# Nanobody substitutions against a single-stranded DNA-binding protein

The target was single-stranded DNA-binding protein from the Terrabacteria group.

Target sequence: MLNRVVLIGRLTRDPELRYTPNGIAVASFTLAVNRPWLNQQGEREADFIPIVVWRKQAENCANYINKGSLVAVDGRMQVRTYETKEGQRRWVTEVVADSVRFLERRESSEPAQDFGAVGSEVEFSEEDLPF

Starting nanobody, numbered sequentially: QVQLQESGGGLVQAGGSLRLSCAASGITGRMGKMAWYRQTPGKQRERIAIINAGNIANYVDSVKGRFTISRDDAKNTMYLQMNSLIPEDTAVYYCNLLHVSGGRFQYFWGRGTQVTVSS

Predicted structure:
Amino acid sequence: MLNRVVLIGRLTRDPELRYTPNGIAVASFTLAVNRPWLNQQGEREADFIPIVVWRKQAENCANYINKGSLVAVDGRMQVRTYETKEGQRRWVTEVVADSVRFLERRESSEPAQDFGAVGSEVEFSEEDLPF
Amino acid sequence: QVQLQESGGGLVQAGGSLRLSCAASGITGRMGKMAWYRQTPGKQRERIAIINAGNIANYVDSVKGRFTISRDDAKNTMYLQMNSLIPEDTAVYYCNLLHVSGGRFQYFWGRGTQVTVSS
Repeated sequence: MLNRVVLIGRLTRDPELRYTPNGIAVASFTLAVNRPWLNQQGEREADFIPIVVWRKQAENCANYINKGSLVAVDGRMQVRTYETKEGQRRWVTEVVADSVRFLERRESSEPAQDFGAVGSEVEFSEEDLPF
Repeated sequence: QVQLQESGGGLVQAGGSLRLSCAASGITGRMGKMAWYRQTPGKQRERIAIINAGNIANYVDSVKGRFTISRDDAKNTMYLQMNSLIPEDTAVYYCNLLHVSGGRFQYFWGRGTQVTVSS
């Protein structure tokens, strides 16, 4: 069975981290993924994709990414259903991440402090920011 | 119990520098992401800098190039180097820590330190 989703986008807010009754970590966030084209007003629209991350990677998301972070998600599309209190069936489509890769590059603004430059897991070669 | 204490605030003339520190006590694991916020009277608290567990920092535009956030995990301490200060930087500065350990997560806040920049 083939089910694969690969996305690059920015978080719309900080990840929400929870634990199941069994102590298993789960994180959720929404990824804004820009469309490759402009609309009739010359504006670039985005798709807002719900992402769910489990276990160790969920805790890593809570520790490493925040609102505005650029990430790559490789995962699977999942559709789940639930009933509202009024008895109505609802469908929720989300991506369950197999991996979340942090693409944010380090801000090079530290000449006055004693600390080293530490890149993200993936970084761009733009280290000459004036400070 | 995790507690955060800011220090290093004070009065400085415009164009000057200050270094804020945030010392965490009661840490039983590793520190997660940490942030500096500031608040002027009558306004909501604003996050101005954040540093993740991988030592990657992000800043709001108003402080980019002037402020540098850093962390020393061996000392459980976060810093904010504030250069080229302007009167608009006058605020109470708060540190914030996300601590994830033992099947739970908690946000912790310091009590704040006053920074006043005179013209």

All structures and binding changes described here came from computational prediction, not from experiment.

## Binder position 57 and the CDR3 face

Trial 1 made A57T in CDR2 and was predicted to improve binding greatly. The starting nanobody could not be placed reliably on the target, whereas this variant could. Thr57 itself had no consistent partner, so the contacts did not explain the gain. The variant became the incumbent, the design on which further substitutions were made.

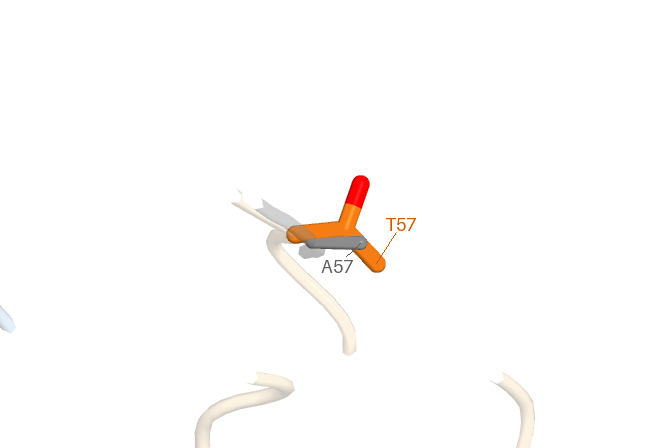
A57T is shown with the old side chain gray and the new one orange; target residues, blue in close-ups, were too distant to draw here. Only one of the repeated predictions is pictured each time, with dashes for its possible hydrogen bonds; the discussion ignores those that don't recur across predictions.

In trial 2, L98F in CDR3 had a negative predicted effect and was dropped. Leu98 had rested against Ala62 and Asn63 on a target helix. Phe98 kept both and reached target Leu17, but the binder shifted and its Ile50 lost contact with target Asn66. The larger, rigid ring may have fitted only at the expense of packing elsewhere.

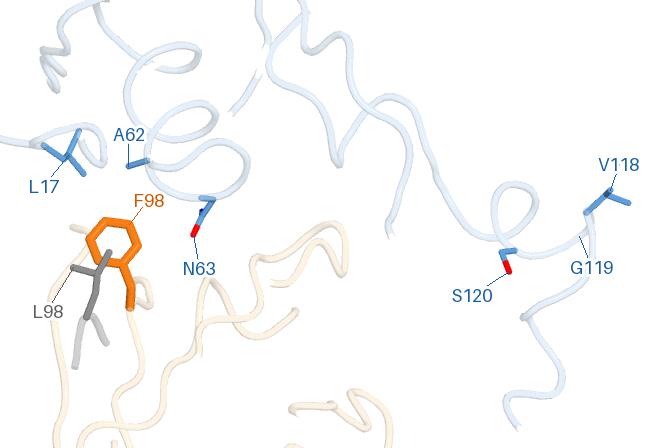
L98F is shown with target Leu17, Ala62 and Asn63.

R104Y, in trial 3, was predicted to impair binding, so the incumbent stayed. This CDR3 arginine had lain against target Tyr19, and tyrosine did likewise while adding target Gly23. In the shifted pose, binder Lys33 gained a hydrogen bond to the backbone of target Ile65, but binder Phe105 came off target Asn63. That loss on the helix perhaps outweighed the additions.

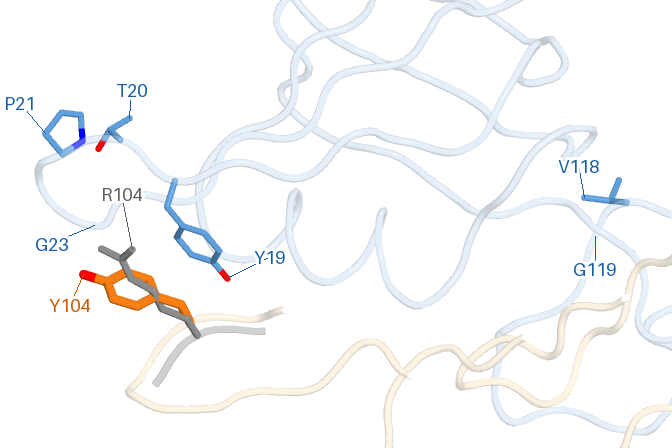
R104Y appears beside target Tyr19, Thr20, Pro21 and Gly23.

Trial 4 combined F105V/Y107W in CDR3 and was predicted to be severely damaging. Phe105 had packed against target Leu17 and Asn63, with its backbone hydrogen-bonded to target Tyr19, while Tyr107 had no regular partner. The variant had no reliable placement and was discarded. Valine may have been too short to replace the ring, although the new tryptophan could also have contributed.

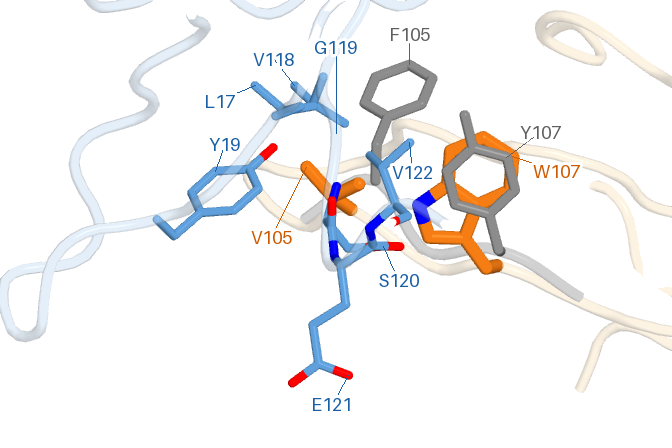
F105V/Y107W is shown with target Leu17, Tyr19 and Val118 to Val122.

## The loops around target Asn63 and Tyr64

For G32S/K33R/G54M, trial 5, the predicted effect was strongly negative, and the incumbent stood. In CDR1, Gly32 had grazed target Asn63, while Lys33 packed against that residue, bonded to it through its own backbone, and hydrogen-bonded to the backbone of target Ala62. Gly54 in CDR2 had only brushed target Tyr64 and Arg106. No dependable pose remained. All three substitutions added bulk near the target, so crowding was plausible, but none could be singled out.

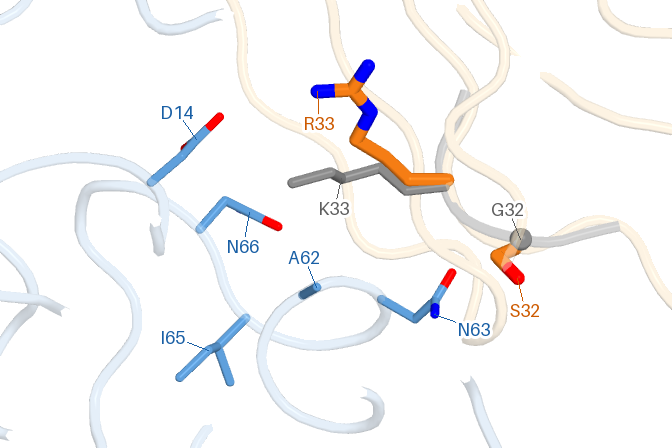
G32S and K33R appear with target Ala62, Asn63, Ile65 and Asn66.

Trial 6, G29S/F105W, was predicted to be advantageous and became the incumbent. Position 29 in CDR1 made no lasting contact as either residue. As the pose shifted, Trp105 kept the backbone hydrogen bond to target Tyr19 and the packing against Asn63, and lay against Glu59 instead of Leu17. The broader indole ring may have covered the target helix better, though its effect was not separated from that of Ser29.

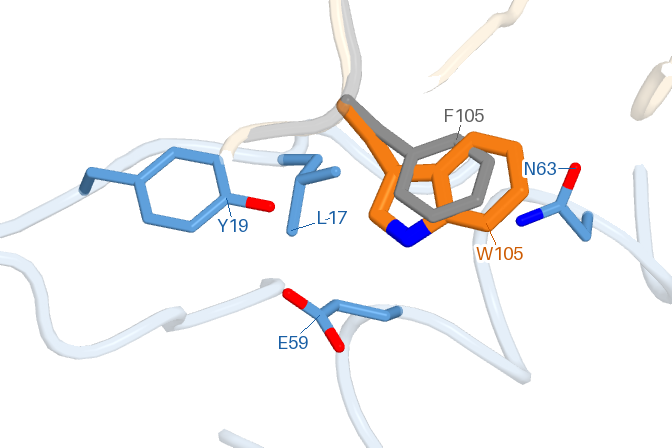
F105W is shown among target Leu17, Tyr19, Glu59 and Asn63.

Trial 7 introduced A53P/G54S/H99A, with a positive predicted effect, and all three were carried forward. Ala53 in CDR2 had packed against target Asn63 and Tyr64 and shared a backbone-to-backbone hydrogen bond with Asn63. After a shift in pose, Pro53 kept only Tyr64, but Ser54 now packed against that ring, which glycine had merely grazed. Position 99 in CDR3 had no consistent partner before or after. Proline restricts the backbone and may have shaped the loop around the tyrosine, but the gain belonged to the set.

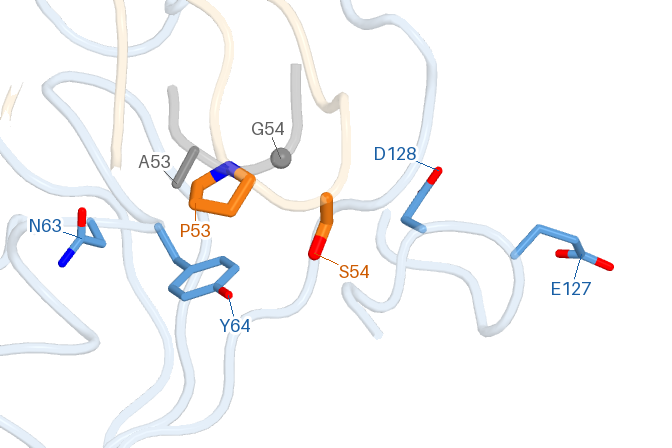
A53P and G54S appear with target Asn63, Tyr64, Glu127 and Asp128.

R30S/P53A/W105F, trial 8, was predicted to impair binding greatly and was not kept. The pose moved, with position 30 in CDR1 still unengaged and Ala53 still against target Tyr64. The incumbent's Trp105 by now reached target Leu17 as well as Glu59 and Asn63, whereas Phe105 missed Leu17. A smaller ring and a looser loop could both have mattered, and an indirect role for Arg30 was not excluded.

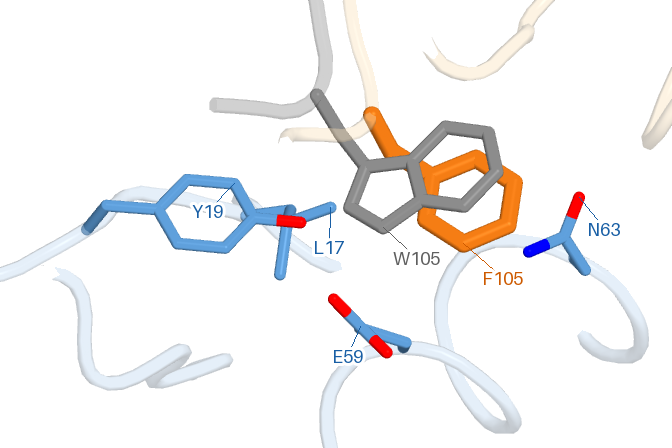
W105F is shown with target Leu17, Tyr19, Glu59 and Asn63.

In trial 9, K33T/N52V/I56W was predicted to be highly damaging, leaving the incumbent in place. Lys33 had been hydrogen-bonding to target Ala62, Asn63 and Asn66. In CDR2, Asn52 had packed against target Tyr64 and bonded to its backbone, and Ile56 had leaned on target Arg105 and Arg106. The variant could not be positioned with confidence. Threonine lacks lysine's reach, valine's side chain cannot hydrogen-bond, and tryptophan needs more room, so any of them might have been responsible.

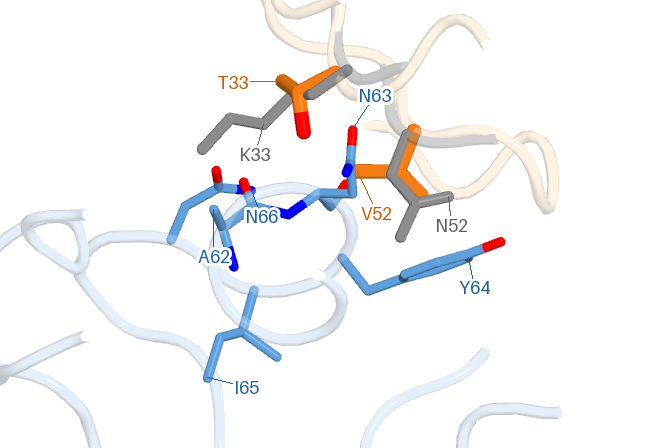
K33T and N52V appear alongside target Ala62 to Asn66.

Trial 10, K33S/R104F/W105M, had a large negative predicted effect and was set aside. It altered the lysine bonded at the end of the target helix, the arginine on target Tyr19, and the tryptophan spanning target Leu17, Glu59 and Asn63. No trustworthy pose emerged, and the damage could not be apportioned among the three.

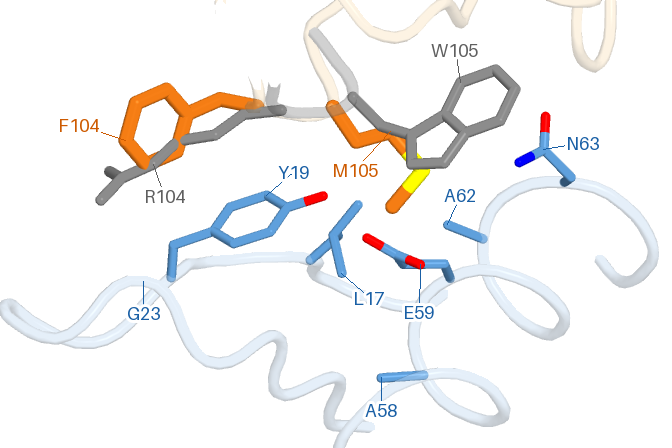
R104F and W105M are shown with target Leu17, Tyr19, Glu59 and Asn63.

## CDR2 and its flank

Trial 11 paired R30S/I56E and was predicted to impair binding, so neither was retained. Position 30 again had no stable contact. Ile56 had packed against target Arg105 and Arg106, but Glu56 kept only Arg106 and formed no salt bridge, despite the opposite charges. The pose shifted, costing binder Asn52 its hydrogen bond and Ser54 its packing, both with target Tyr64. The arginines may have served mainly as a packing surface, better matched by a hydrophobic side chain.

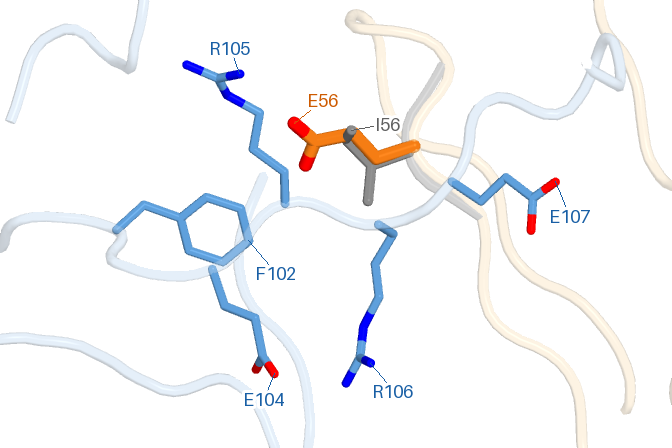
I56E appears with target Phe102 and Glu104 to Glu107.

T57R, in trial 12, was predicted to be tolerated, with no real gain, and threonine stayed. Thr57 by now skimmed target Glu107, Ser108 and Ser109, whereas Arg57 found no lasting partner in a shifted pose. Those light contacts therefore seemed dispensable.

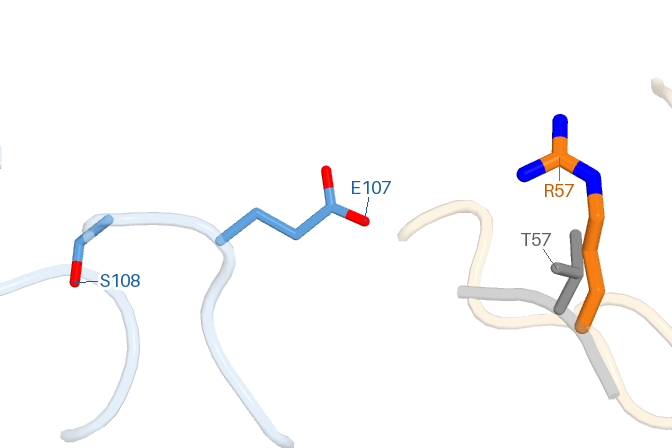
T57R is shown near target Glu107 and Ser108.

The predicted effect of P53M, trial 13, was negative, and proline was kept. Met53 retained target Tyr64 and added Asn63 as the binder moved. Extra contact was thus no guarantee of improvement, and proline's compact shape or backbone restraint probably counted for more.

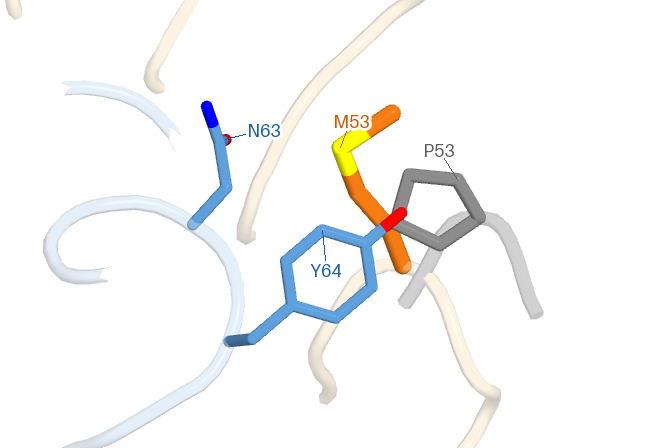
P53M appears beside target Asn63 and Tyr64.

Trial 14 made P53N/T57V, which was predicted to be very damaging and was rejected. Asn53 hardly reached target Tyr64, binder Ser54 no longer packed against it, and Val57 lacked threonine's glancing contacts. Binder Lys33 gained packing against target Ala62, which did not compensate. A weaker hold on the tyrosine was a likely cause, although the substitutions were not tested separately.

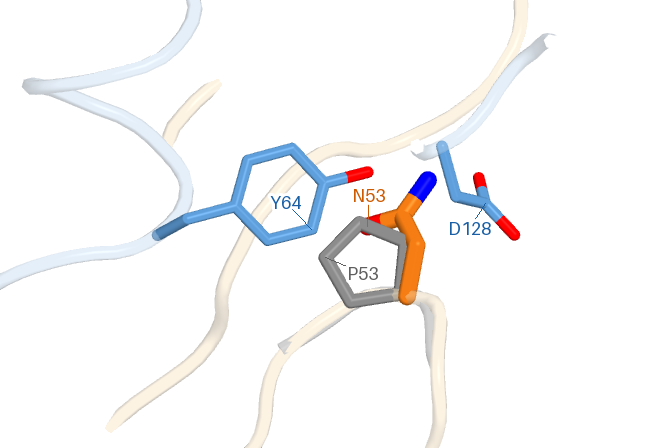
P53N is shown with target Tyr64 and Asp128.

In trial 15, Y59F had an essentially neutral predicted effect and was not adopted. Neither ring at this CDR2 position engaged the target consistently, so the hydroxyl appeared unimportant. Binder Trp105 lost its packing against target Leu17 without evident cost, suggesting that this contact alone was not decisive.

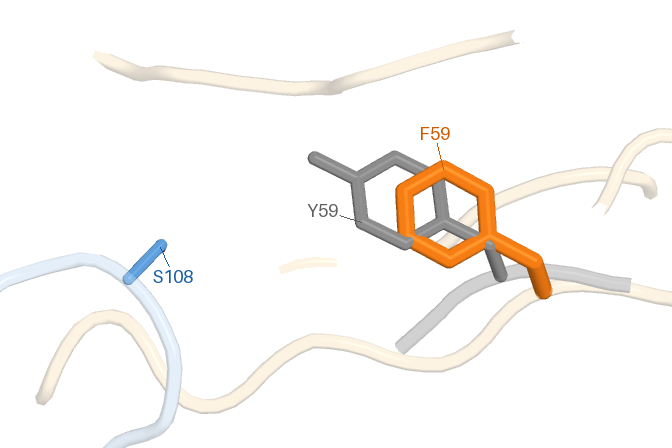
Y59F appears near target Ser108.

## Side chains facing target Ala62 to Asn66

Trial 16 tested K33S alone, and it was predicted to impair binding severely. Ser33 hydrogen-bonded to target Asn63 through both backbone and side chain, but lost lysine's packing there and its bonds to target Ala62 and Asn66. The nanobody adopted a different pose. Lysine, which was retained, seemed to set the orientation by extending an amino group to acceptors that serine could not reach.

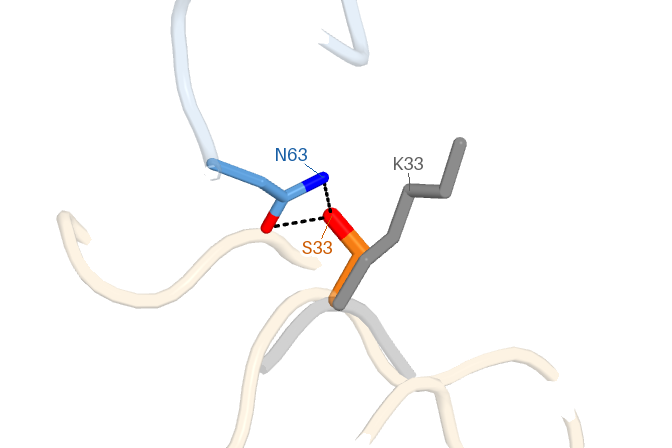
K33S is shown with target Asn63.

N52Q, trial 17, was predicted to be damaging, and the incumbent remained. Like asparagine, Gln52 packed against target Tyr64 and hydrogen-bonded to its backbone, so the contacts did not account for the result. The additional methylene may have made the same bond more costly to form.

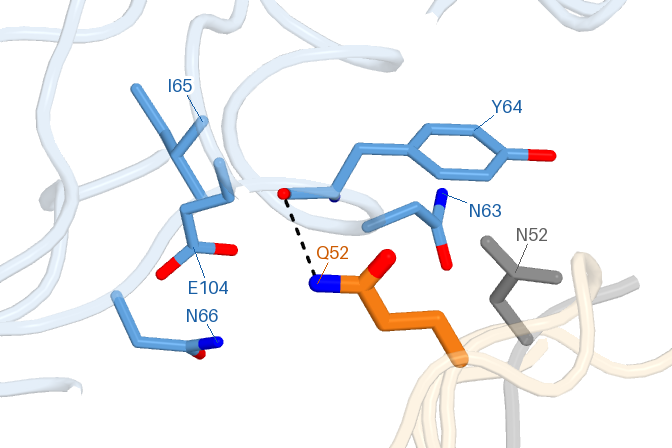
N52Q appears with target Asn63 to Asn66 and Glu104.

Trial 18 combined P53L/T57A/W105F, with a negative predicted effect, and was not carried forward. Leu53 touched target Asn63 as well as Tyr64, but binder Ser54 lost its packing against that tyrosine. Ala57 gave up threonine's faint contacts, and Phe105 kept the tryptophan's partners except target Leu17. The result fitted the earlier preference for Pro53 without isolating it.

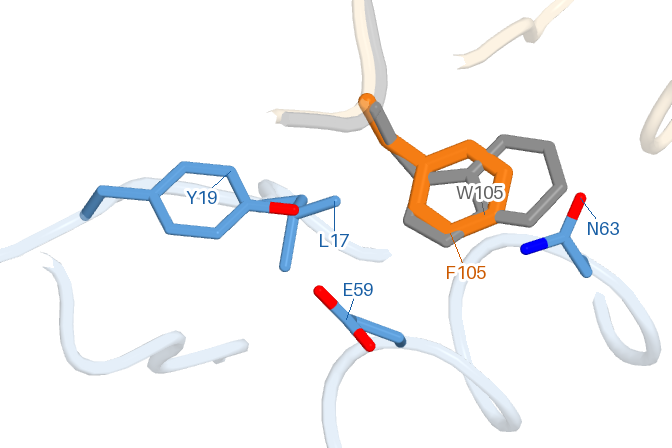
W105F is shown among target Leu17, Tyr19, Glu59 and Asn63.

## The interface as a whole

The best design was the incumbent from trial 7, carrying G29S/A53P/G54S/A57T/H99A/F105W. Together these were predicted to improve binding greatly over the start, and the interface was modelled with confidence.

Final sequence: QVQLQESGGGLVQAGGSLRLSCAASGITSRMGKMAWYRQTPGKQRERIAIINPSNITNYVDSVKGRFTISRDDAKNTMYLQMNSLIPEDTAVYYCNLLAVSGGRWQYFWGRGTQVTVSS

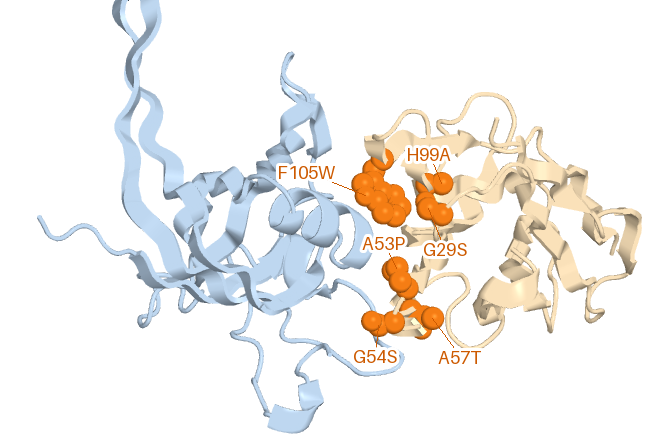
The final complex is shown with the target pale blue, the binder pale orange and the side chains that differ from the start as orange spheres.

The predictions favored a binder gathered around target Glu59 to Asn66. Binder position 33 called for lysine's long hydrogen-bond donor, and position 98 for leucine rather than a bulkier phenylalanine. Around target Tyr64, the preferred arrangement was the short amide of Asn52, a rigid Pro53 and a small Ser54. Tryptophan at 105 spanned the helix and target Leu17, and hydrophobic Ile56 lay against target Arg105 and Arg106, although positions 54, 56 and 105 were only changed in combinations. Arg104 was preferred to tyrosine against target Tyr19.

Binder Ile50 packed against target Asn66, and framework Arg47 formed a salt bridge with target Asp14, but neither was varied. At binder position 57, threonine was favored over alanine for reasons the contacts did not reveal, and arginine served about as well.

The predictions argued against shortening Lys33, lengthening Asn52, replacing Pro53 or, less certainly, placing an acid at 56. They also gave no reward for larger side chains that gained a local contact while displacing packing elsewhere.